# Antibody replacements at the surface of Brachyspira CheW

The target is CheW from Brachyspira, an adaptor protein of bacterial chemotaxis.

Target sequence: MLDNQKINASEIAQIGGVGIGAEENASTEPSQQFLVFKIDNEEYALDVLSIEGIVGVTTITPVPGSPKYMRGLINLRGNILHIVDIRMRFGLERRDDRSIENDVIIVISTSNRRFGILADMVSDVITVYESQMTATPIANVSGLQISNVIRLENKIIMVLPIEDIVKSNDAISKAIV

Starting antibody Fv: VH: QVQLQESGPGLVKPSETLSLTCTVSGFSVSLYLLHWVRQAPGKGLEWLGVILGELFRHYNTPFTSRLTISVDTSKNQFSLKLSSVTAADTAVYYCARYKEFSLDHWGQGTLVTVSS VL: EIVLTQSPDFQSVTPKEKVTITCRASQSVGNNLHWYQQKPDQSPKLLIKHVTQSMSGIPSRFSGSGSGTDFTLTINSLEAEDAATYYCQQNNKLPLTFGQGTKLEIK

Co-folded model of the target and the binder:
Amino acid sequence: MLDNQKINASEIAQIGGVGIGAEENASTEPSQQFLVFKIDNEEYALDVLSIEGIVGVTTITPVPGSPKYMRGLINLRGNILHIVDIRMRFGLERRDDRSIENDVIIVISTSNRRFGILADMVSDVITVYESQMTATPIANVSGLQISNVIRLENKIIMVLPIEDIVKSNDAISKAIV
Amino acid sequence: QVQLQESGPGLVKPSETLSLTCTVSGFSVSLYLLHWVRQAPGKGLEWLGVILGELFRHYNTPFTSRLTISVDTSKNQFSLKLSSVTAADTAVYYCARYKEFSLDHWGQGTLVTVSS
Amino acid sequence: EIVLTQSPDFQSVTPKEKVTITCRASQSVGNNLHWYQQKPDQSPKLLIKHVTQSMSGIPSRFSGSGSGTDFTLTINSLEAEDAATYYCQQNNKLPLTFGQGTKLEIK
């Protein structure tokens, strides 16, 4: 995992030493808005524009034969939506030791897929500047590469790689759209 | 069926506050990113802002000091208030739903004229 | 913000002709480019999402193409009912932005 606060300070110092007067006002720096949410004690982020909505958990109907990381289906006003369990997608075990009644479902669109993820809660929506992002491969868990992190004062938030969450080889992934 | 409808006064005096409500049916205001867009007579479309329930609001830069978007989940409505209006704020105002990266349903629009 | 520039601003066309409308983005928007049709005194109607994906009920004569910064809406064999203003729109970043519009009239 990243030990980025010290590495990032070193990177910034090296970059800043190259160009005298090249530093710009932070207000002119490109930025992007991210939803921050929690699964267990880990915070994750995703682009706000990938979110269709956030709803409370309803009955999730398991689908026999589906990949283990697909928790099941819900019916959103006549539309069927697959629900992904991010813990299981990372290769962790399903949390059966707590109720999910107070959890939320974040409804996500990618370029060609639509699905929901279970999250314990939504924390905030933050504005993130390019200087706060690291776009370097950081972890690979069960074939899911974490390539983007957000660096804040005292913490690092992993950007959820939503385009890759539903594996391309799963037959069920084509039905999600 | 999915429907959105704008309502509010069609005439607003300069320096006053323009106030509009979008009533939706066929979906919950808390489920979707919901947008306001306007169109001055004979002009193109101008994005004003977006709301996601109680969690998120974002306003286009020229409007950040004057625009408030709010939601009333019990009435399945979201609203727009634009303060200190001038004649430049005369436009048709649309509410719209965001789904799958696009604005898939729009209200009929309501003309608001700012006139002294 | 991402500026979308459409061409042409206006075109008068004969029925059954092919019409091409272009949209150029000031920076890449990937496939986050959509087309709307607005007829006189009506609200905009989503025509094509994600560059190429026609909405339900849209005639097959409408098609979209492109990627990155350069996009095209094509109307094969224009019909009289296609007289409208057409807008491209990006949602790669906030604020959402629209092209200035292309007005089509029938000769």

The site spans several strands, a short helix from Val48 to Ser50, and loops carrying Arg77 and Ser111. Target residues have no prefix, while antibody residues take H: for the heavy chain or L: for the light chain, numbered sequentially along each. All structures and outcomes here are computed predictions, with no affinity measurements behind them. Each candidate is made from, and compared with, the best design so far, called the parent.

## The heavy-chain loops H1 and H3, and light-chain loop L3

The candidate combining H:Tyr98 to Ile in CDR-H3 with L:Lys93 to Ile in CDR-L3 shows a predicted loss in affinity. An aromatic ring and a positive charge both give way to branched hydrocarbon. Neither this candidate nor the starting design can be placed reliably on CheW, so contacts cannot explain the loss, and neither replacement can be singled out.

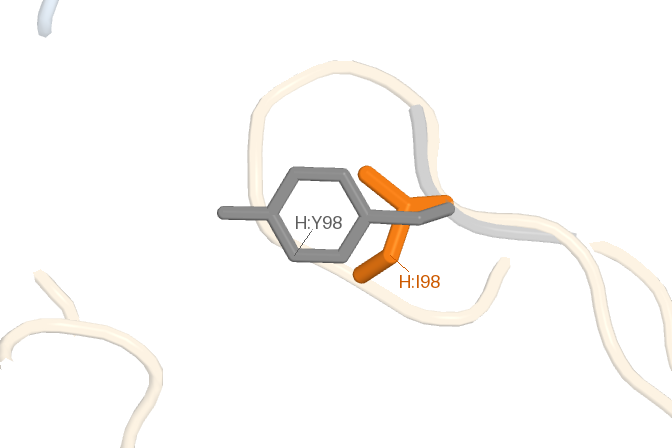
H:Tyr98 to Ile, with the parent laid onto the candidate's pose, shows the old side chain in gray and the new in orange, while target residues, blue in the close-ups, are too distant to be drawn. Dashes in these pictures mark polar contacts in a single prediction; a bond that most other predictions lack is treated as absent in the text.

H:Phe27 to Gln weakens predicted binding. A polar amide replaces a ring in CDR-H1, but the docking remains uncertain and offers no structural explanation.

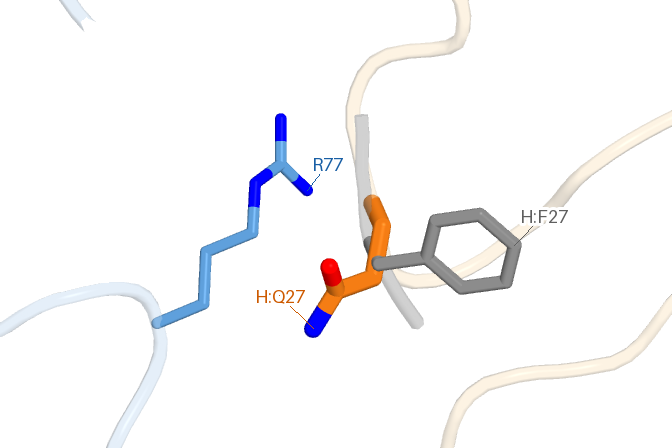
H:Phe27 to Gln near Arg77, with the parent laid onto the candidate's pose.

For H:Leu31 to Val with L:Asn92 to Thr, the prediction is a setback. Both introduce beta-branched side chains, in CDR-H1 and CDR-L3 respectively. There is still no dependable interface to inspect, and the starting design remains the parent.

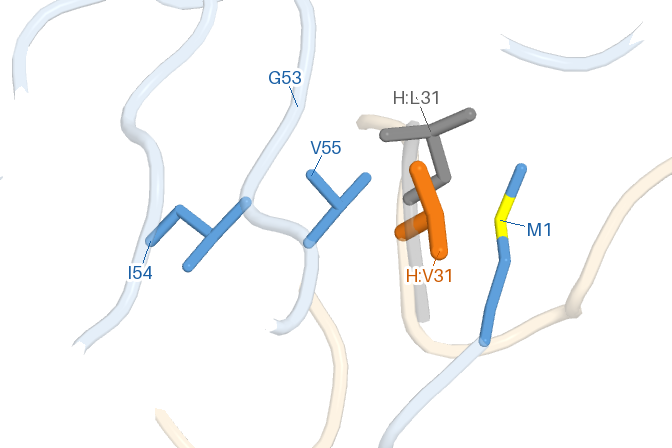
H:Leu31 to Val near Gly53, Ile54 and Val55, with the parent laid onto the candidate's pose.

H:Lys99 to Gly, modelled against the target, gives a gain in affinity and is carried forward. The antibody now has a well-defined placement, with this CDR-H3 glycine just grazing Glu52. Since glycine adds so little contact, the benefit probably comes from removing a long, charged side chain or from letting the loop bend differently.

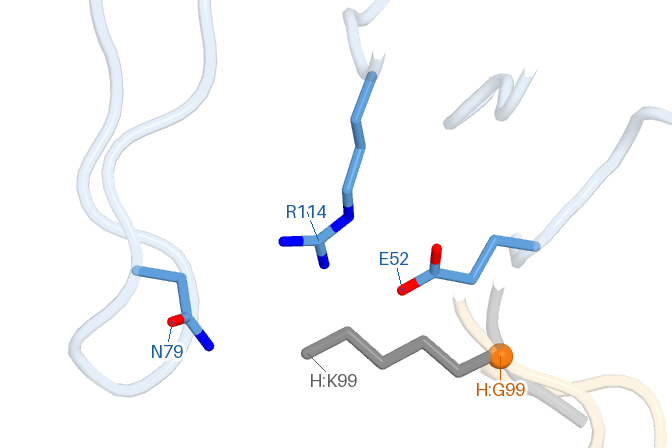
H:Lys99 to Gly with Glu52, Asn79 and Arg114.

## CDR-H1 along the Ile54 strand

H:Ser30 to Met greatly weakens predicted binding. The parent's serine lightly brushes Ile54, whereas the methionine candidate loses its reliable placement. A small polar residue may suit this part of the loop better than a long hydrophobic one, and serine stays.

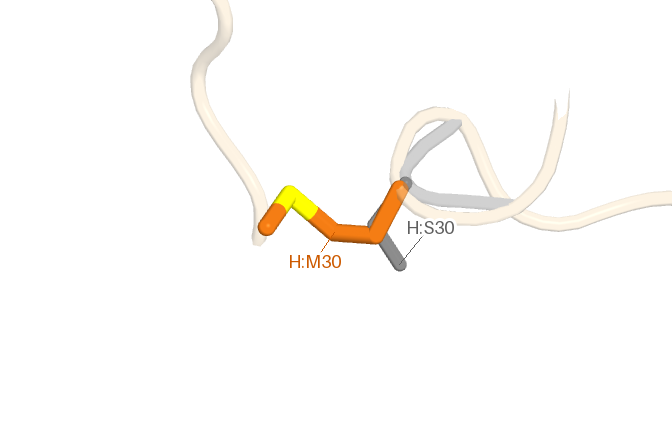
H:Ser30 to Met, laid onto the parent's pose, with no target residue close enough to draw.

H:Leu31 to Asp is a large predicted improvement and makes the new parent. Leucine rests against Val55. Aspartate keeps that contact and, as the antibody shifts, adds a salt bridge to Arg77 and a hydrogen bond between its own backbone and that of Ile54. The charge pairing plausibly helps draw the loop into position along the strand.

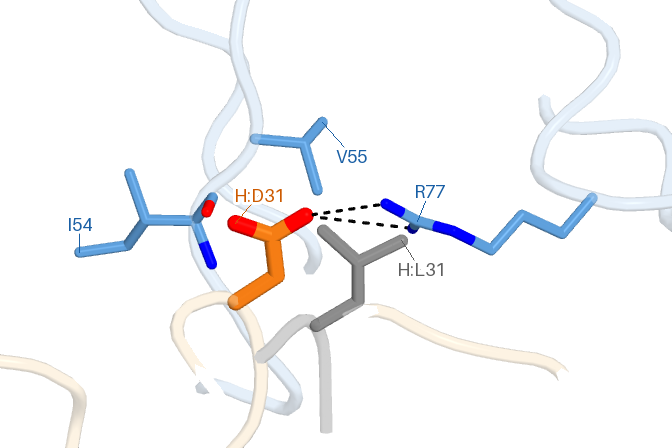
H:Leu31 to Asp with Ile54, Val55 and Arg77.

## CDR-H2 at the valine patch and CDR-H1 at Arg77

The H:Phe56 to Tyr candidate shows a loss in computed affinity. Either ring lies against Gln33, Val48 and Val125, although the antibody moves with tyrosine and H:Leu33 gains contact with Val48. The contacts alone do not explain the loss. One possibility is that the added hydroxyl is costly to bury beside the valines.

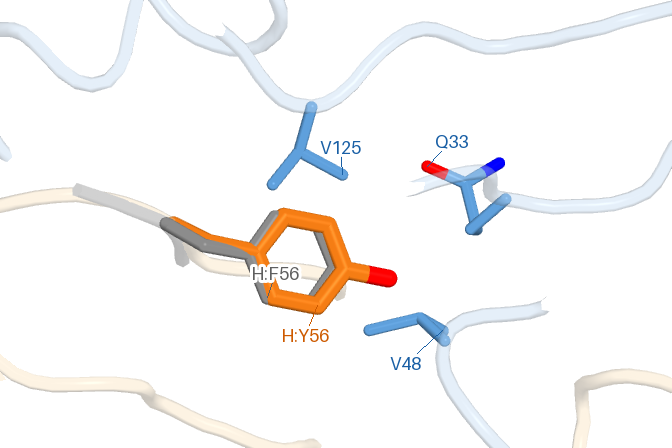
H:Phe56 to Tyr with Gln33, Val48 and Val125.

H:Gly26 to Ser has essentially no effect on predicted binding. Both residues only skim Arg77, consistent with a peripheral position that has room for a small side chain. A new contact elsewhere, between L:Leu96 and Leu49, brings no evident benefit, and the parent is kept.

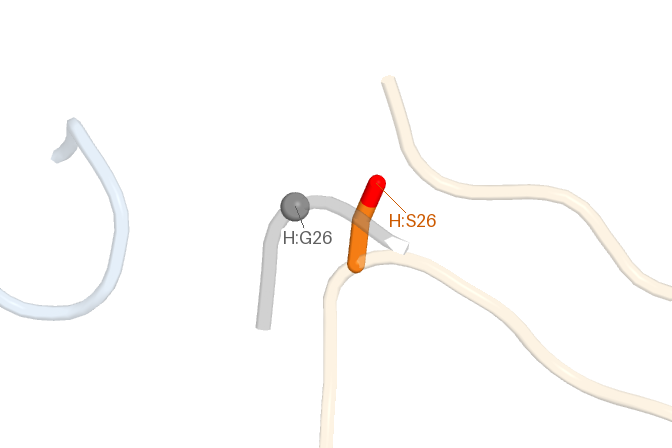
H:Gly26 to Ser, with no target residue near enough to show.

For H:Leu55 to Asp, the prediction is a severe setback. Leucine sits against Val122 and Val125, and with aspartate the complex no longer has a dependable arrangement. A carboxylate would have to shed water here with no compensating partner in the valine side chains, which likely explains the result.

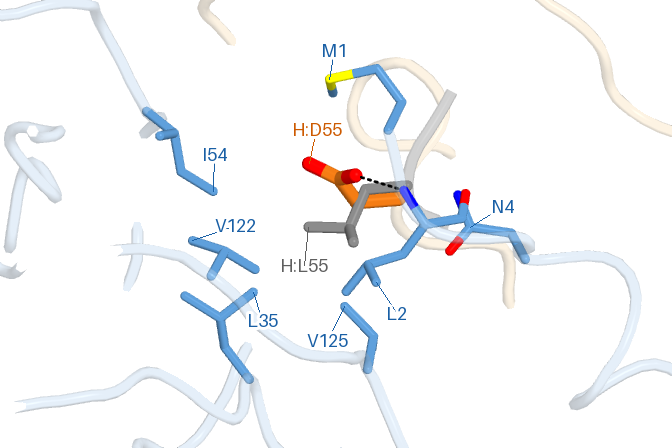
H:Leu55 to Asp with target residues including Leu35, Ile54, Val122 and Val125.

H:Phe27 to Glu, modelled against the target, leaves affinity about the same. Phenylalanine makes only marginal contact with Arg77, while glutamate lies against it and forms a salt bridge. H:Tyr32 also gains packing and a hydrogen bond with that arginine. The cost of desolvating the charges may offset these additions, and the parent keeps its phenylalanine.

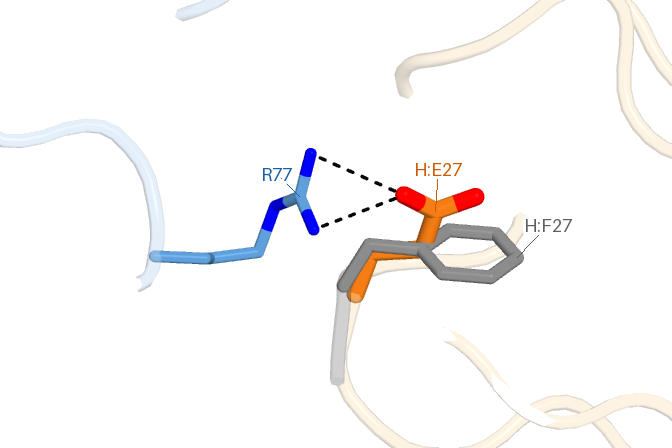
H:Phe27 to Glu beside Arg77.

H:Leu55 to Val weakens predicted binding. The antibody shifts, and leucine's packing against Val122 and Val125 becomes a set of glancing contacts with those residues, Leu35 and Ile54. L:Leu96 picks up Leu49, but that does not compensate. Hydrophobicity alone seems insufficient here, as the shorter valine lacks leucine's reach.

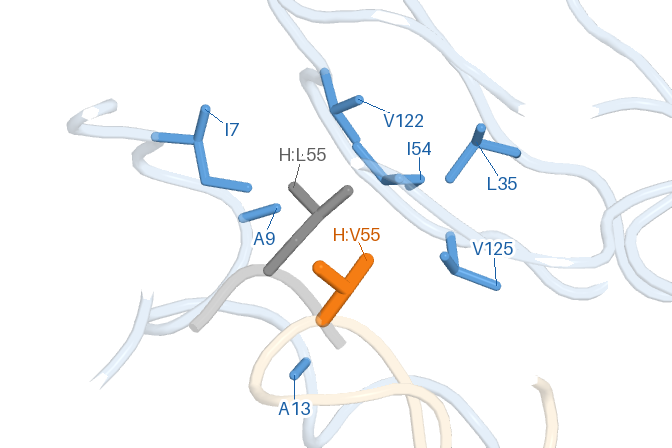
H:Leu55 to Val among target residues including Leu35, Ile54, Val122 and Val125.

H:Phe56 to Lys is a major predicted setback, so the parent again stands. The ring that covers Gln33, Val48 and Val125 becomes a flexible, charged chain, and the docking turns uncertain. Together with the tyrosine result, this suggests that the patch prefers a wholly nonpolar side chain and tolerates a charge even less than a hydroxyl.

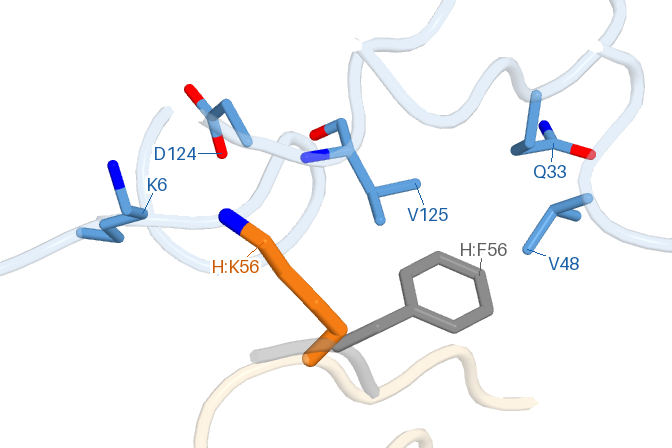
H:Phe56 to Lys, laid onto the parent's pose, with Lys6, Gln33, Val48, Asp124 and Val125.

## Arg77, the Leu49 helix and the Ser111 loop

The candidate pairing H:Ser28 to Pro with L:Asn91 to Thr shows a predicted gain in affinity, and both replacements are carried forward. Proline fits against Arg77, which serine only brushes, and may also stiffen CDR-H1. L:Thr91, like the asparagine before it, just reaches Leu49. Elsewhere, H:Leu33 gains packing with Ile51 and L:Leu96 with Leu49, while a backbone hydrogen bond between H:Glu100 and Glu52 is lost. The proline shows the clearer local change, but neither replacement is tested alone, so the credit belongs to the pair.

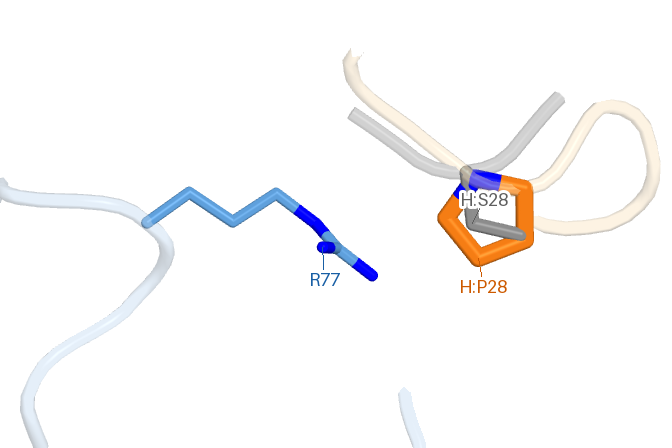
H:Ser28 to Pro beside Arg77.

H:Phe101 to Ser improves predicted binding and is retained. The CDR-H3 phenylalanine presses against Leu49, Ser50, Ser109 and Thr110, whereas serine makes only faint contact with the first three. Meanwhile, L:Asn31 gains a hydrogen bond to Ser111. The bulky ring may crowd this largely polar surface, and removing it could let the light chain settle against the loop.

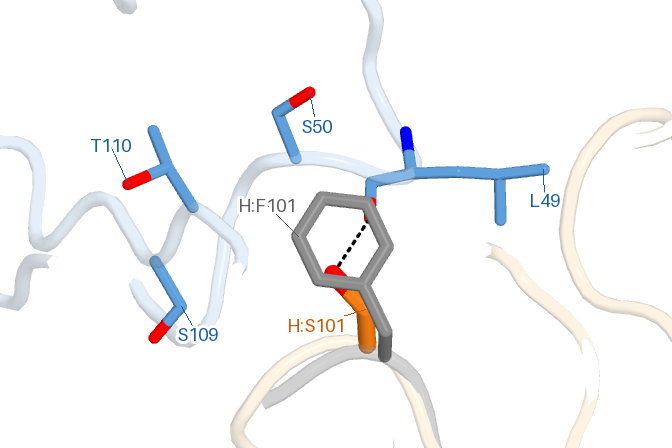
H:Phe101 to Ser with Leu49, Ser50, Ser109 and Thr110.

For L:Val51 to Ala, the prediction is a neutral change. Neither side chain at this CDR-L2 position makes a persistent contact with CheW, so trimming it presumably matters little to the interface. The parent is unchanged.

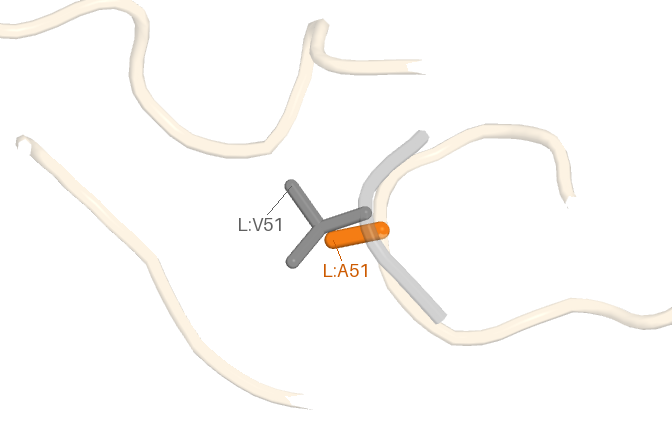
L:Val51 to Ala, with no target residue close enough to appear.

## The whole interface

The highest-ranked design carries H:Ser28 to Pro, H:Leu31 to Asp, H:Lys99 to Gly, H:Phe101 to Ser and L:Asn91 to Thr. Its predicted binding is far better than that of the starting design, and its interface is modelled with confidence.

Final antibody Fv: VH: QVQLQESGPGLVKPSETLSLTCTVSGFPVSDYLLHWVRQAPGKGLEWLGVILGELFRHYNTPFTSRLTISVDTSKNQFSLKLSSVTAADTAVYYCARYGESSLDHWGQGTLVTVSS VL: EIVLTQSPDFQSVTPKEKVTITCRASQSVGNNLHWYQQKPDQSPKLLIKHVTQSMSGIPSRFSGSGSGTDFTLTINSLEAEDAATYYCQQTNKLPLTFGQGTKLEIK

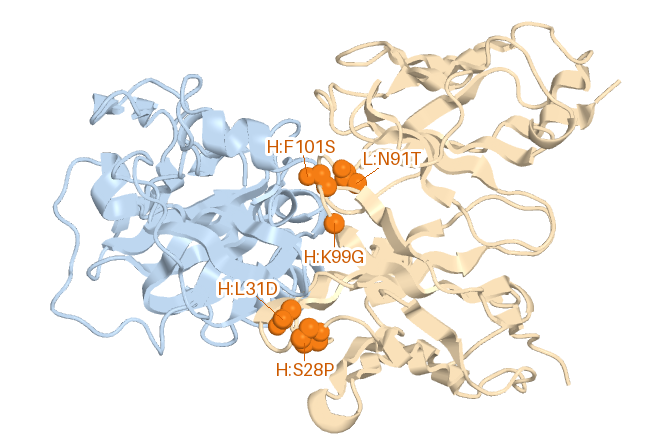
The final complex, with CheW in pale blue, the antibody in pale orange and the side chains that differ from the start as orange spheres.

The predictions favor nonpolar side chains of sufficient reach over the valine patch, with H:Leu55 against Val122, Asp124 and Val125, and H:Phe56 against Gln33, Val48 and Val125. Nearby, L:Leu94, L:Leu96 and H:Tyr98 surround Leu49, the tyrosine also hydrogen-bonding to its backbone, and H:Leu33 covers Ile51.

In CDR-H1, they favor H:Asp31, which holds the Ile54 backbone and rests on Val55. Its earlier salt bridge is not among the final contacts, where Arg77 meets H:Phe27 and H:Pro28 and hydrogen-bonds with H:Tyr32. In CDR-H3, they favor the small H:Gly99 and H:Ser101 on either side of H:Glu100, which lies against Ser109. Ser111 takes polar partners, with hydrogen bonds from L:Asn31 and L:Gln53 and packing from L:His50.

The predictions argue against aspartate or the shorter valine in place of H:Leu55, lysine or tyrosine in place of H:Phe56, and methionine in place of H:Ser30. They also caution against judging a candidate by contacts alone, since an added salt bridge to Arg77 can be neutral and removing a well-packed ring can help.